Side-chain swaps in a minibinder against a PemK/MazF family toxin

The surface this binder covers is a patch of strands and adjoining loops on a bacterial PemK/MazF family toxin from a type II toxin-antitoxin system. It is rich in arginine and lysine, with a tryptophan and a few other nonpolar side chains among them.

Target sequence: MNRGEVWWAQLPGLKGRRPVLLLTRTAVIGYRTSVTVAPLTRTIREIRSHVRLGANDGVPKESAVNLDDLQTIAKKRLVRHVTTLSRSRMQQVDEAIRFALALPPFQKDAP

The starting binder has 67 residues in two helices: MKEEIKKAIKIVEKMLDNINEAAFTLLEITATKGISPGVKEKLKKIIKTLDKIANTLEKILEKLKKL

Here is the predicted structure of the unmutated complex.
Amino acid sequence: MNRGEVWWAQLPGLKGRRPVLLLTRTAVIGYRTSVTVAPLTRTIREIRSHVRLGANDGVPKESAVNLDDLQTIAKKRLVRHVTTLSRSRMQQVDEAIRFALALPPFQKDAP
Amino acid sequence: MKEEIKKAIKIVEKMLDNINEAAFTLLEITATKGISPGVKEKLKKIIKTLDKIANTLEKILEKLKKL
């Protein structure tokens, strides 16, 4: 279980079963009972806080990772592995997180 | 016998994948703007039943993997 994996999760309350992207840093996942995730949605929007995923990413249908909706859930709610996102895709996720949380860019002096 | 148990596990895993996909599809429909409250409530009950089926399949997989 590593950061960048997409899992089917049983989310608490009425949020139901949906794919989520695991965001907790890999080094601590084994020591914790909870993890931070972002849900996937089938509502595709062209906004900077979403990352679109398709068949080349290993998801069954086109979806978007919603970085505006970060959640902390019990690790046991991750019930079935779906895919692992590429390094390039995870770079897009990192930028979407920075936008969603109003964080500065990683490289302040980049062009 | 172990190979036949592995085949049953693969079949149940595919059933679970299909149940998860169905539940997610219906869940996304409940978020549709303008959906009738009556339809939304019926879908929520169906989704809850699918969640129970998925939980049962997960328990079955756990038992099969211990054999």

The complexes are computer models, so every binding outcome is a prediction rather than a measurement. Each step swaps binder residues in the working design, meaning the best so far, and is compared with it.

Step 1. Glu21 to Arg and Leu27 to Lys, both in helix 1, make the design far less likely to bind, by the model. Glu21 forms a salt bridge with target Arg42, and Leu27 rests on target Lys15, Gly16 and Arg18. The variant has no reliable placement, but repulsion is a reasonable guess, since both swaps add positive charge beside basic residues.

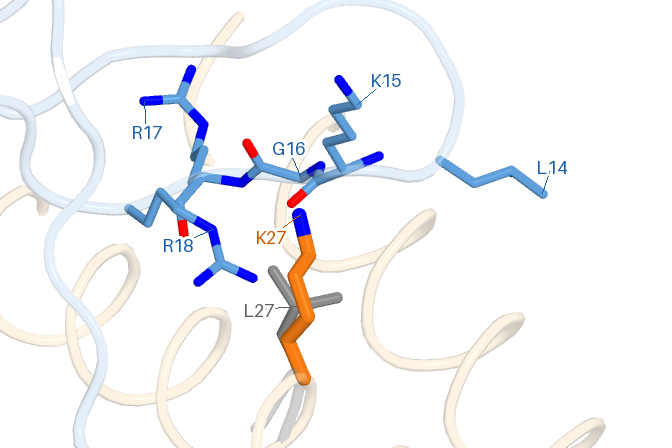
Leu27 to Lys, overlaid on the earlier design's pose near target Lys15, Gly16 and Arg18, with the old side chain gray, the new one orange and target residues blue. Throughout, dashed lines are the polar contacts of just the one model drawn; the text follows the consensus of the predictions, so the two can differ.

Step 2. With Glu13 to Asp, Glu28 to Ser, Asp51 to Asn and Glu58 to Tyr, predicted binding is far less likely. The original acids pair with target arginines: Glu13 with Arg80, Glu28 with Arg18, and the other two with Arg17. Removing three negative charges may be why the model cannot settle on a complex, though no single swap can be blamed.

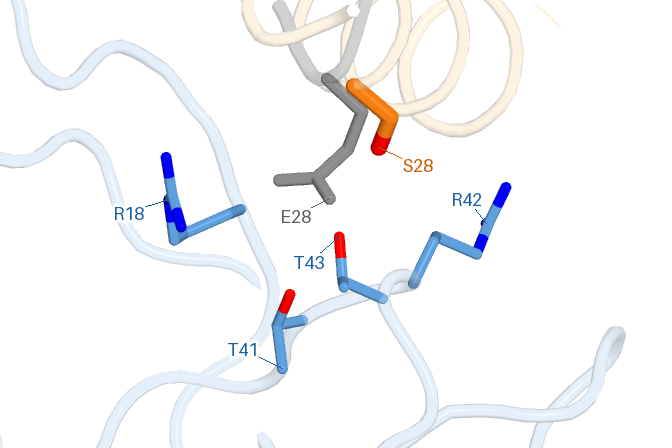
Glu28 to Ser, with target Arg18, Thr41, Arg42 and Thr43.

Step 3. Thr25 to Asp, in helix 1, is more likely to bind, by the model, and becomes the working design. The threonine only grazes target Arg42, whereas the aspartate forms salt bridges with both Arg42 and Lys61 in the target's loops. The gain plausibly comes from one acid reaching two positive charges. Binder Glu21 also settles against target Trp8.

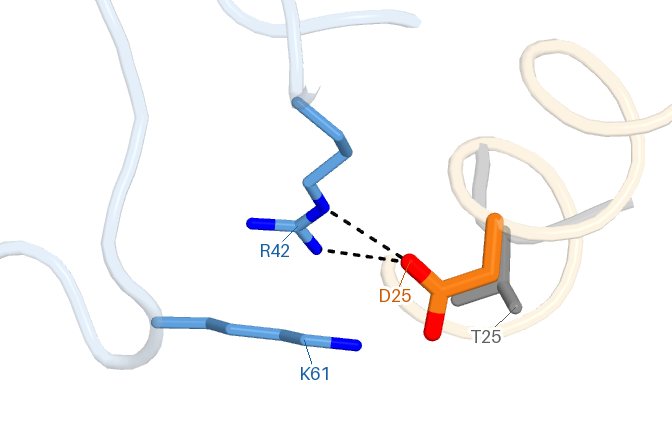
Thr25 to Asp, with target Arg42 and Lys61.

Step 4. Asn20 to Gln, Ala23 to Gly, Leu27 to Gly and Asp51 to Trp leave the design less likely to bind in the model. Gln20 keeps the contacts with target Trp8 and Arg17, but Gly27 no longer reaches target Lys15 and Gly16. Trp51 lies against target Gly16 and Arg17 without the old salt bridge, and binder Glu28 loses its hydrogen bond to target Thr41. Two glycines may also loosen helix 1.

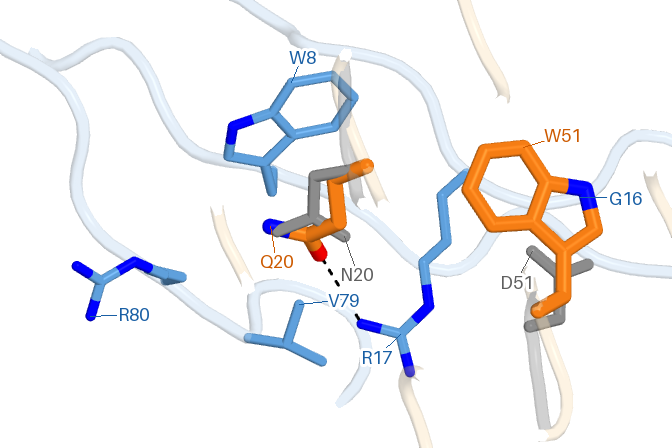
Asn20 to Gln and Asp51 to Trp, with target Trp8, Gly16 and Arg17.

Step 5. Swapping Phe24 to Val and Glu28 to Gln makes binding far less likely, by the model. Phe24 nestles among target Trp8, Arg18, Pro19, Leu40, Thr41 and Arg42. Glu28 pairs with target Arg18 and hydrogen bonds to Thr41 and the Arg42 backbone. No dependable pose emerges for the variant, perhaps because valine cannot fill the ring's space and glutamine lacks the charge.

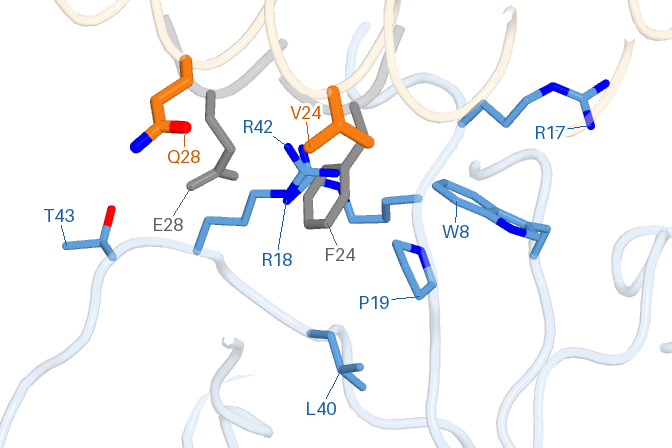
Phe24 to Val and Glu28 to Gln, with target Trp8, Arg18, Pro19, Leu40 and Arg42.

Step 6. Thr30 to Val with Asp51 to Glu raises the predicted likelihood of binding, and both swaps are kept. Position 30 makes no lasting target contact either way. In helix 2, the longer Glu51 trades a salt bridge with target Arg17 for hydrogen bonds to that residue's backbone and to target Gln10. Binder Glu28 gains one to target Thr43. The extra reach may be what helps, but neither swap is tested alone.

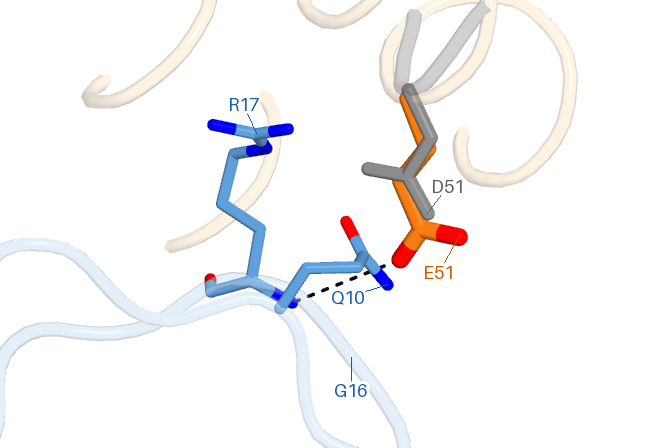
Asp51 to Glu, with target Gln10, Gly16 and Arg17.

Step 7. After Leu27 to Asn and Ala31 to Leu, the model finds the design more likely to bind, and both carry forward. Where Leu27 simply leans on target Gly16, Asn27 hydrogen bonds to the backbone of target Lys15 and Arg17. Leu31 reaches target Leu14, which alanine does not. Together these gains seem to outweigh two lost contacts, binder Glu28 with target Thr43 and binder Ala54 with target Arg17.

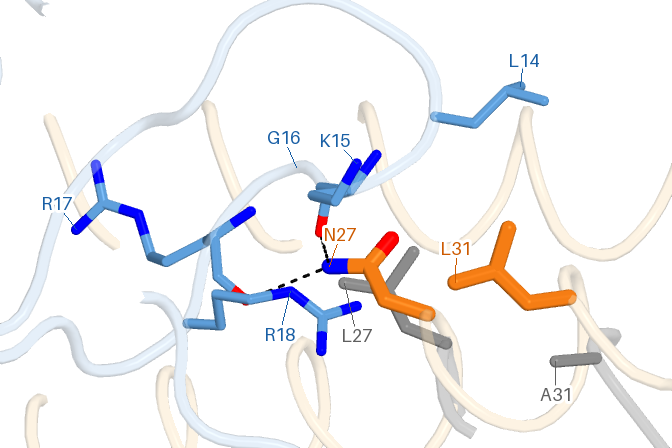
Leu27 to Asn and Ala31 to Leu, with target Leu14, Lys15, Gly16 and Arg17.

Step 8. Asn20 to Glu plus Ala54 to Tyr is far less likely to bind, by the model. Glu20 stays on target Trp8 and turns the hydrogen bond with target Arg17 into a salt bridge, while Tyr54 meets target Val79 and hydrogen bonds to Arg80. However, binder Glu13 and Leu16 lose their packing against that arginine, and Glu51 loses its hydrogen bond to target Gln10. The new charge, the bulky ring or both could be responsible.

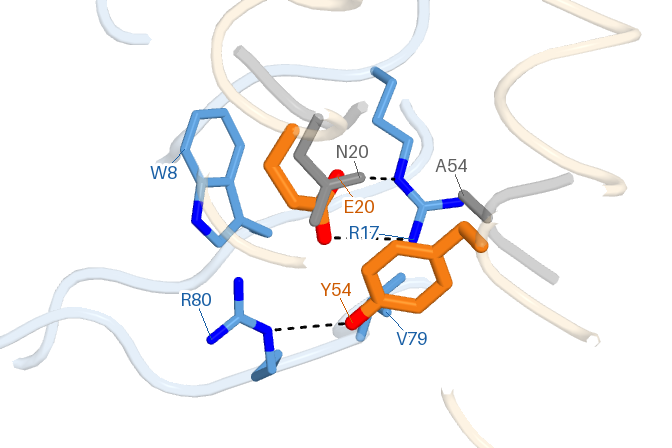
Asn20 to Glu and Ala54 to Tyr, with target Trp8, Arg17, Val79 and Arg80.

Step 9. Asn20 to Asp, on its own, makes predicted binding far less likely. The contacts do not explain this well: Asp20 still touches target Trp8 and forms salt bridges with target Arg17 and Arg80, while only binder Glu13's packing against Arg80 is lost. Since the two side chains are similar in size, one possibility is that a charge pressed against the tryptophan pays too much for shedding its water.

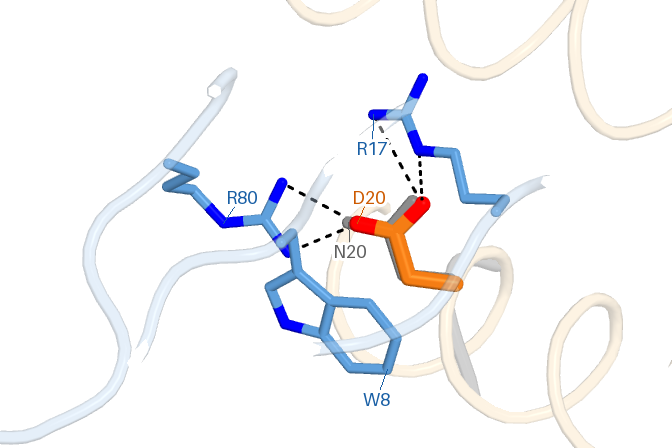
Asn20 to Asp, with target Trp8, Arg17 and Arg80.

Step 10. Ala23 to Leu, Leu31 to Tyr, Glu58 to Asp and Leu61 to Phe lower the modelled likelihood of binding. Leu23 gains contact with target Arg17, Tyr31 spans target Leu14 and Lys15, and binder position 61 still only skims target Arg80. The shorter Asp58 keeps its salt bridge to target Arg17 but misses Val79, and binder Glu51 stops packing against target Gln10. The added bulk apparently does not repay these losses.

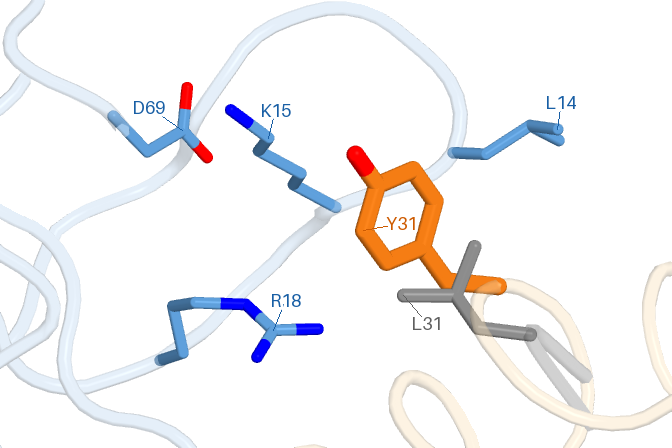
Leu31 to Tyr, with target Leu14, Lys15, Arg18 and Asp69.

Step 11. With Phe24 to Asp and Glu28 to Asn, the design is far less likely to bind, by the model. Asp24 forms salt bridges with target Arg18 and Arg42, but of the ring's broad packing only the contact with target Trp8 survives. Asn28 touches target Arg42 without the glutamate's salt bridge or hydrogen bonds, and binder Glu21, Asn27 and Leu31 lose contacts too. Charge pairing seems a poor substitute for a close fit here.

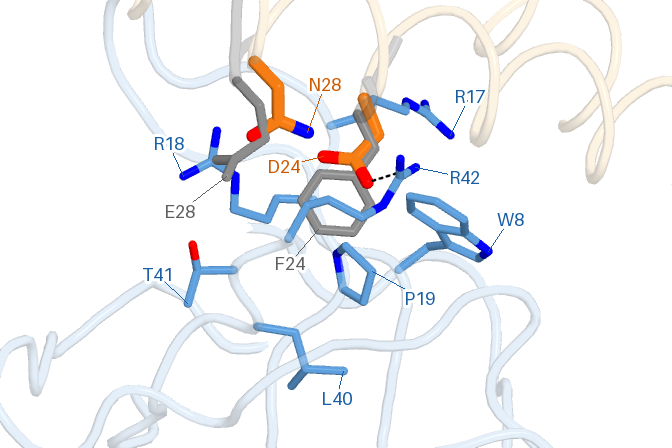
Phe24 to Asp and Glu28 to Asn, with target Trp8, Arg18, Pro19, Thr41 and Arg42.

Step 12. Asn20 to Asp together with Asp25 to Gly comes out far less likely to bind in the model. Asp20 again pairs with target Arg17 and Arg80, while Gly25 gives up the salt bridges to target Arg42 and Lys61. That loss probably hurts, but Asp20 alone already causes a large drop, so the glycine's share is unknown.

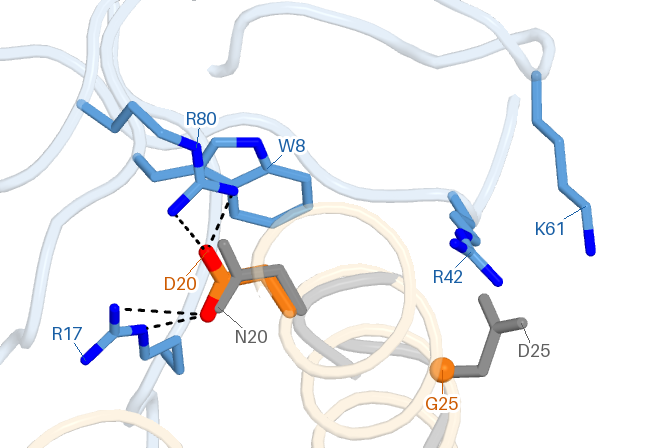
Asn20 to Asp and Asp25 to Gly, with target Trp8, Arg17, Arg42, Lys61 and Arg80.

Step 13. Leu16 to Ala, Val39 to Lys, Lys40 to Arg and Asn55 to Asp make binding more likely, by the model, and all four join the working design. Asp55, in helix 2, replaces a hydrogen bond to target Arg17 with a salt bridge, and binder Glu58 now pairs with target Arg80 instead of Arg17. Ala16 hardly reaches Arg80, and Lys39 and Arg40 make no lasting target contact. Binder Asn20 and Ala23 close in on target Arg17, and binder Lys44 meets target Leu14. Asp55 is a tempting explanation, but its effect is not isolated.

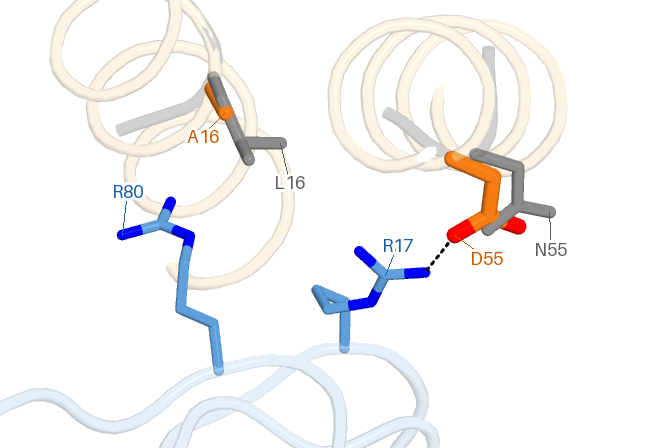
Asn55 to Asp and Leu16 to Ala, with target Arg17 and Arg80.

Step 14. Glu58 to Pro is predicted to be less likely to bind. The glutamate lies against target Val79 and Arg80 and pairs with the latter's charge, while proline keeps none of this. Proline also lacks the backbone hydrogen that a helix relies on, so it may distort helix 2.

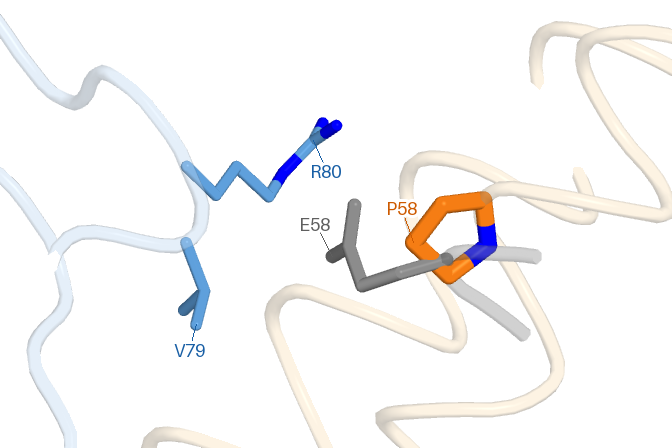
Glu58 to Pro, with target Val79 and Arg80.

Step 15. Given Glu13 to Trp, Glu21 to Tyr, Phe24 to Tyr and Asn27 to Glu, the model finds binding far less likely. Trp13 gains contact with target Arg80, but Tyr21 forfeits the salt bridge to target Arg42. Tyr24 hydrogen bonds to the Arg42 backbone while losing target Trp8, Leu40 and Thr41. Glu27 rests on target Lys15 without asparagine's backbone bonds. Binder Asp25 and Glu28 each lose a polar contact as well, suggesting a disturbed fit along helix 1.

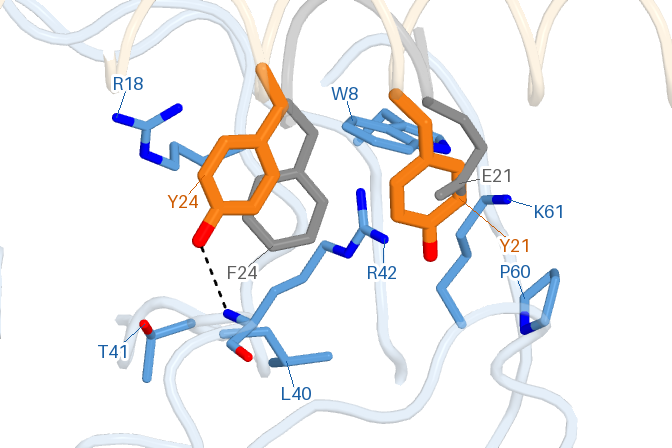
Phe24 to Tyr and Glu21 to Tyr, with target Trp8, Arg18, Leu40, Arg42 and Lys61.

Step 16. Asn20 to Arg, Glu21 to Lys, Phe24 to Ile and Leu31 to Glu leave the design far less likely to bind, by the model. The variant cannot be placed with confidence, so the old contacts are the only guide. Positive charges replace the partners of target Arg17 and Arg42, the central ring disappears, and an acid replaces the leucine against target Leu14. Any of these could contribute.

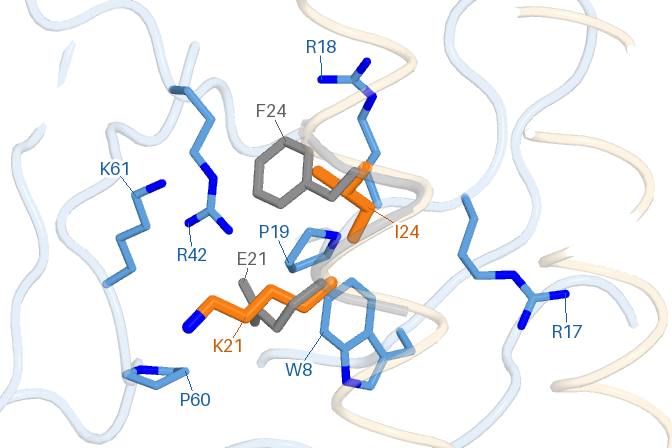
Phe24 to Ile and Glu21 to Lys, overlaid on the earlier design's pose near target Trp8, Arg18, Pro19 and Arg42.

The best design overall is the one from step 13, which also carries the swaps from steps 3, 6 and 7. It has a confidently modelled interface and is predicted to be far more likely to bind than the starting design.

Final sequence: MKEEIKKAIKIVEKMADNINEAAFDLNEIVLTKGISPGKREKLKKIIKTLEKIADTLEKILEKLKKL

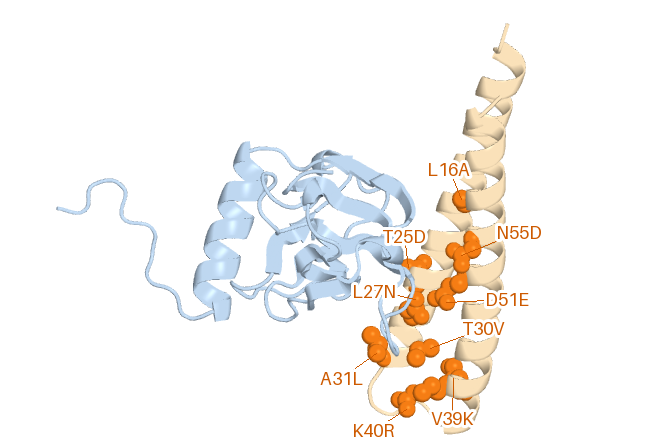
The whole final complex, with the target pale blue, the binder pale orange and side chains that differ from the start as orange spheres.

For this target, the predictions favor a phenylalanine at binder position 24, seated among target Trp8, Arg18, Pro19 and Leu40 through Arg42, with well-placed acids around it. On helix 1, Asp17 pairs with target Arg80, Glu21 with Arg42, Asp25 with Arg42 and Lys61, and Glu28 with Arg18. Asp25 is the only gain shown by a single swap. On helix 2, Glu51 reaches target Gln10 and the Arg17 backbone, while Asp55 and Glu58 pair with target Arg17 and Arg80 respectively. The favored design also uses neutral side chains: Asn20 against target Trp8 and Arg17, Asn27 for the target's backbone, and Leu31 for target Leu14.

The predictions argue most directly against aspartate at binder position 20, despite its extra salt bridges, and proline at 58. Evidence from combined swaps also discourages replacing Phe24 or Glu28, adding glycines to helix 1, and putting positive charges at binder positions 20, 21 or 27.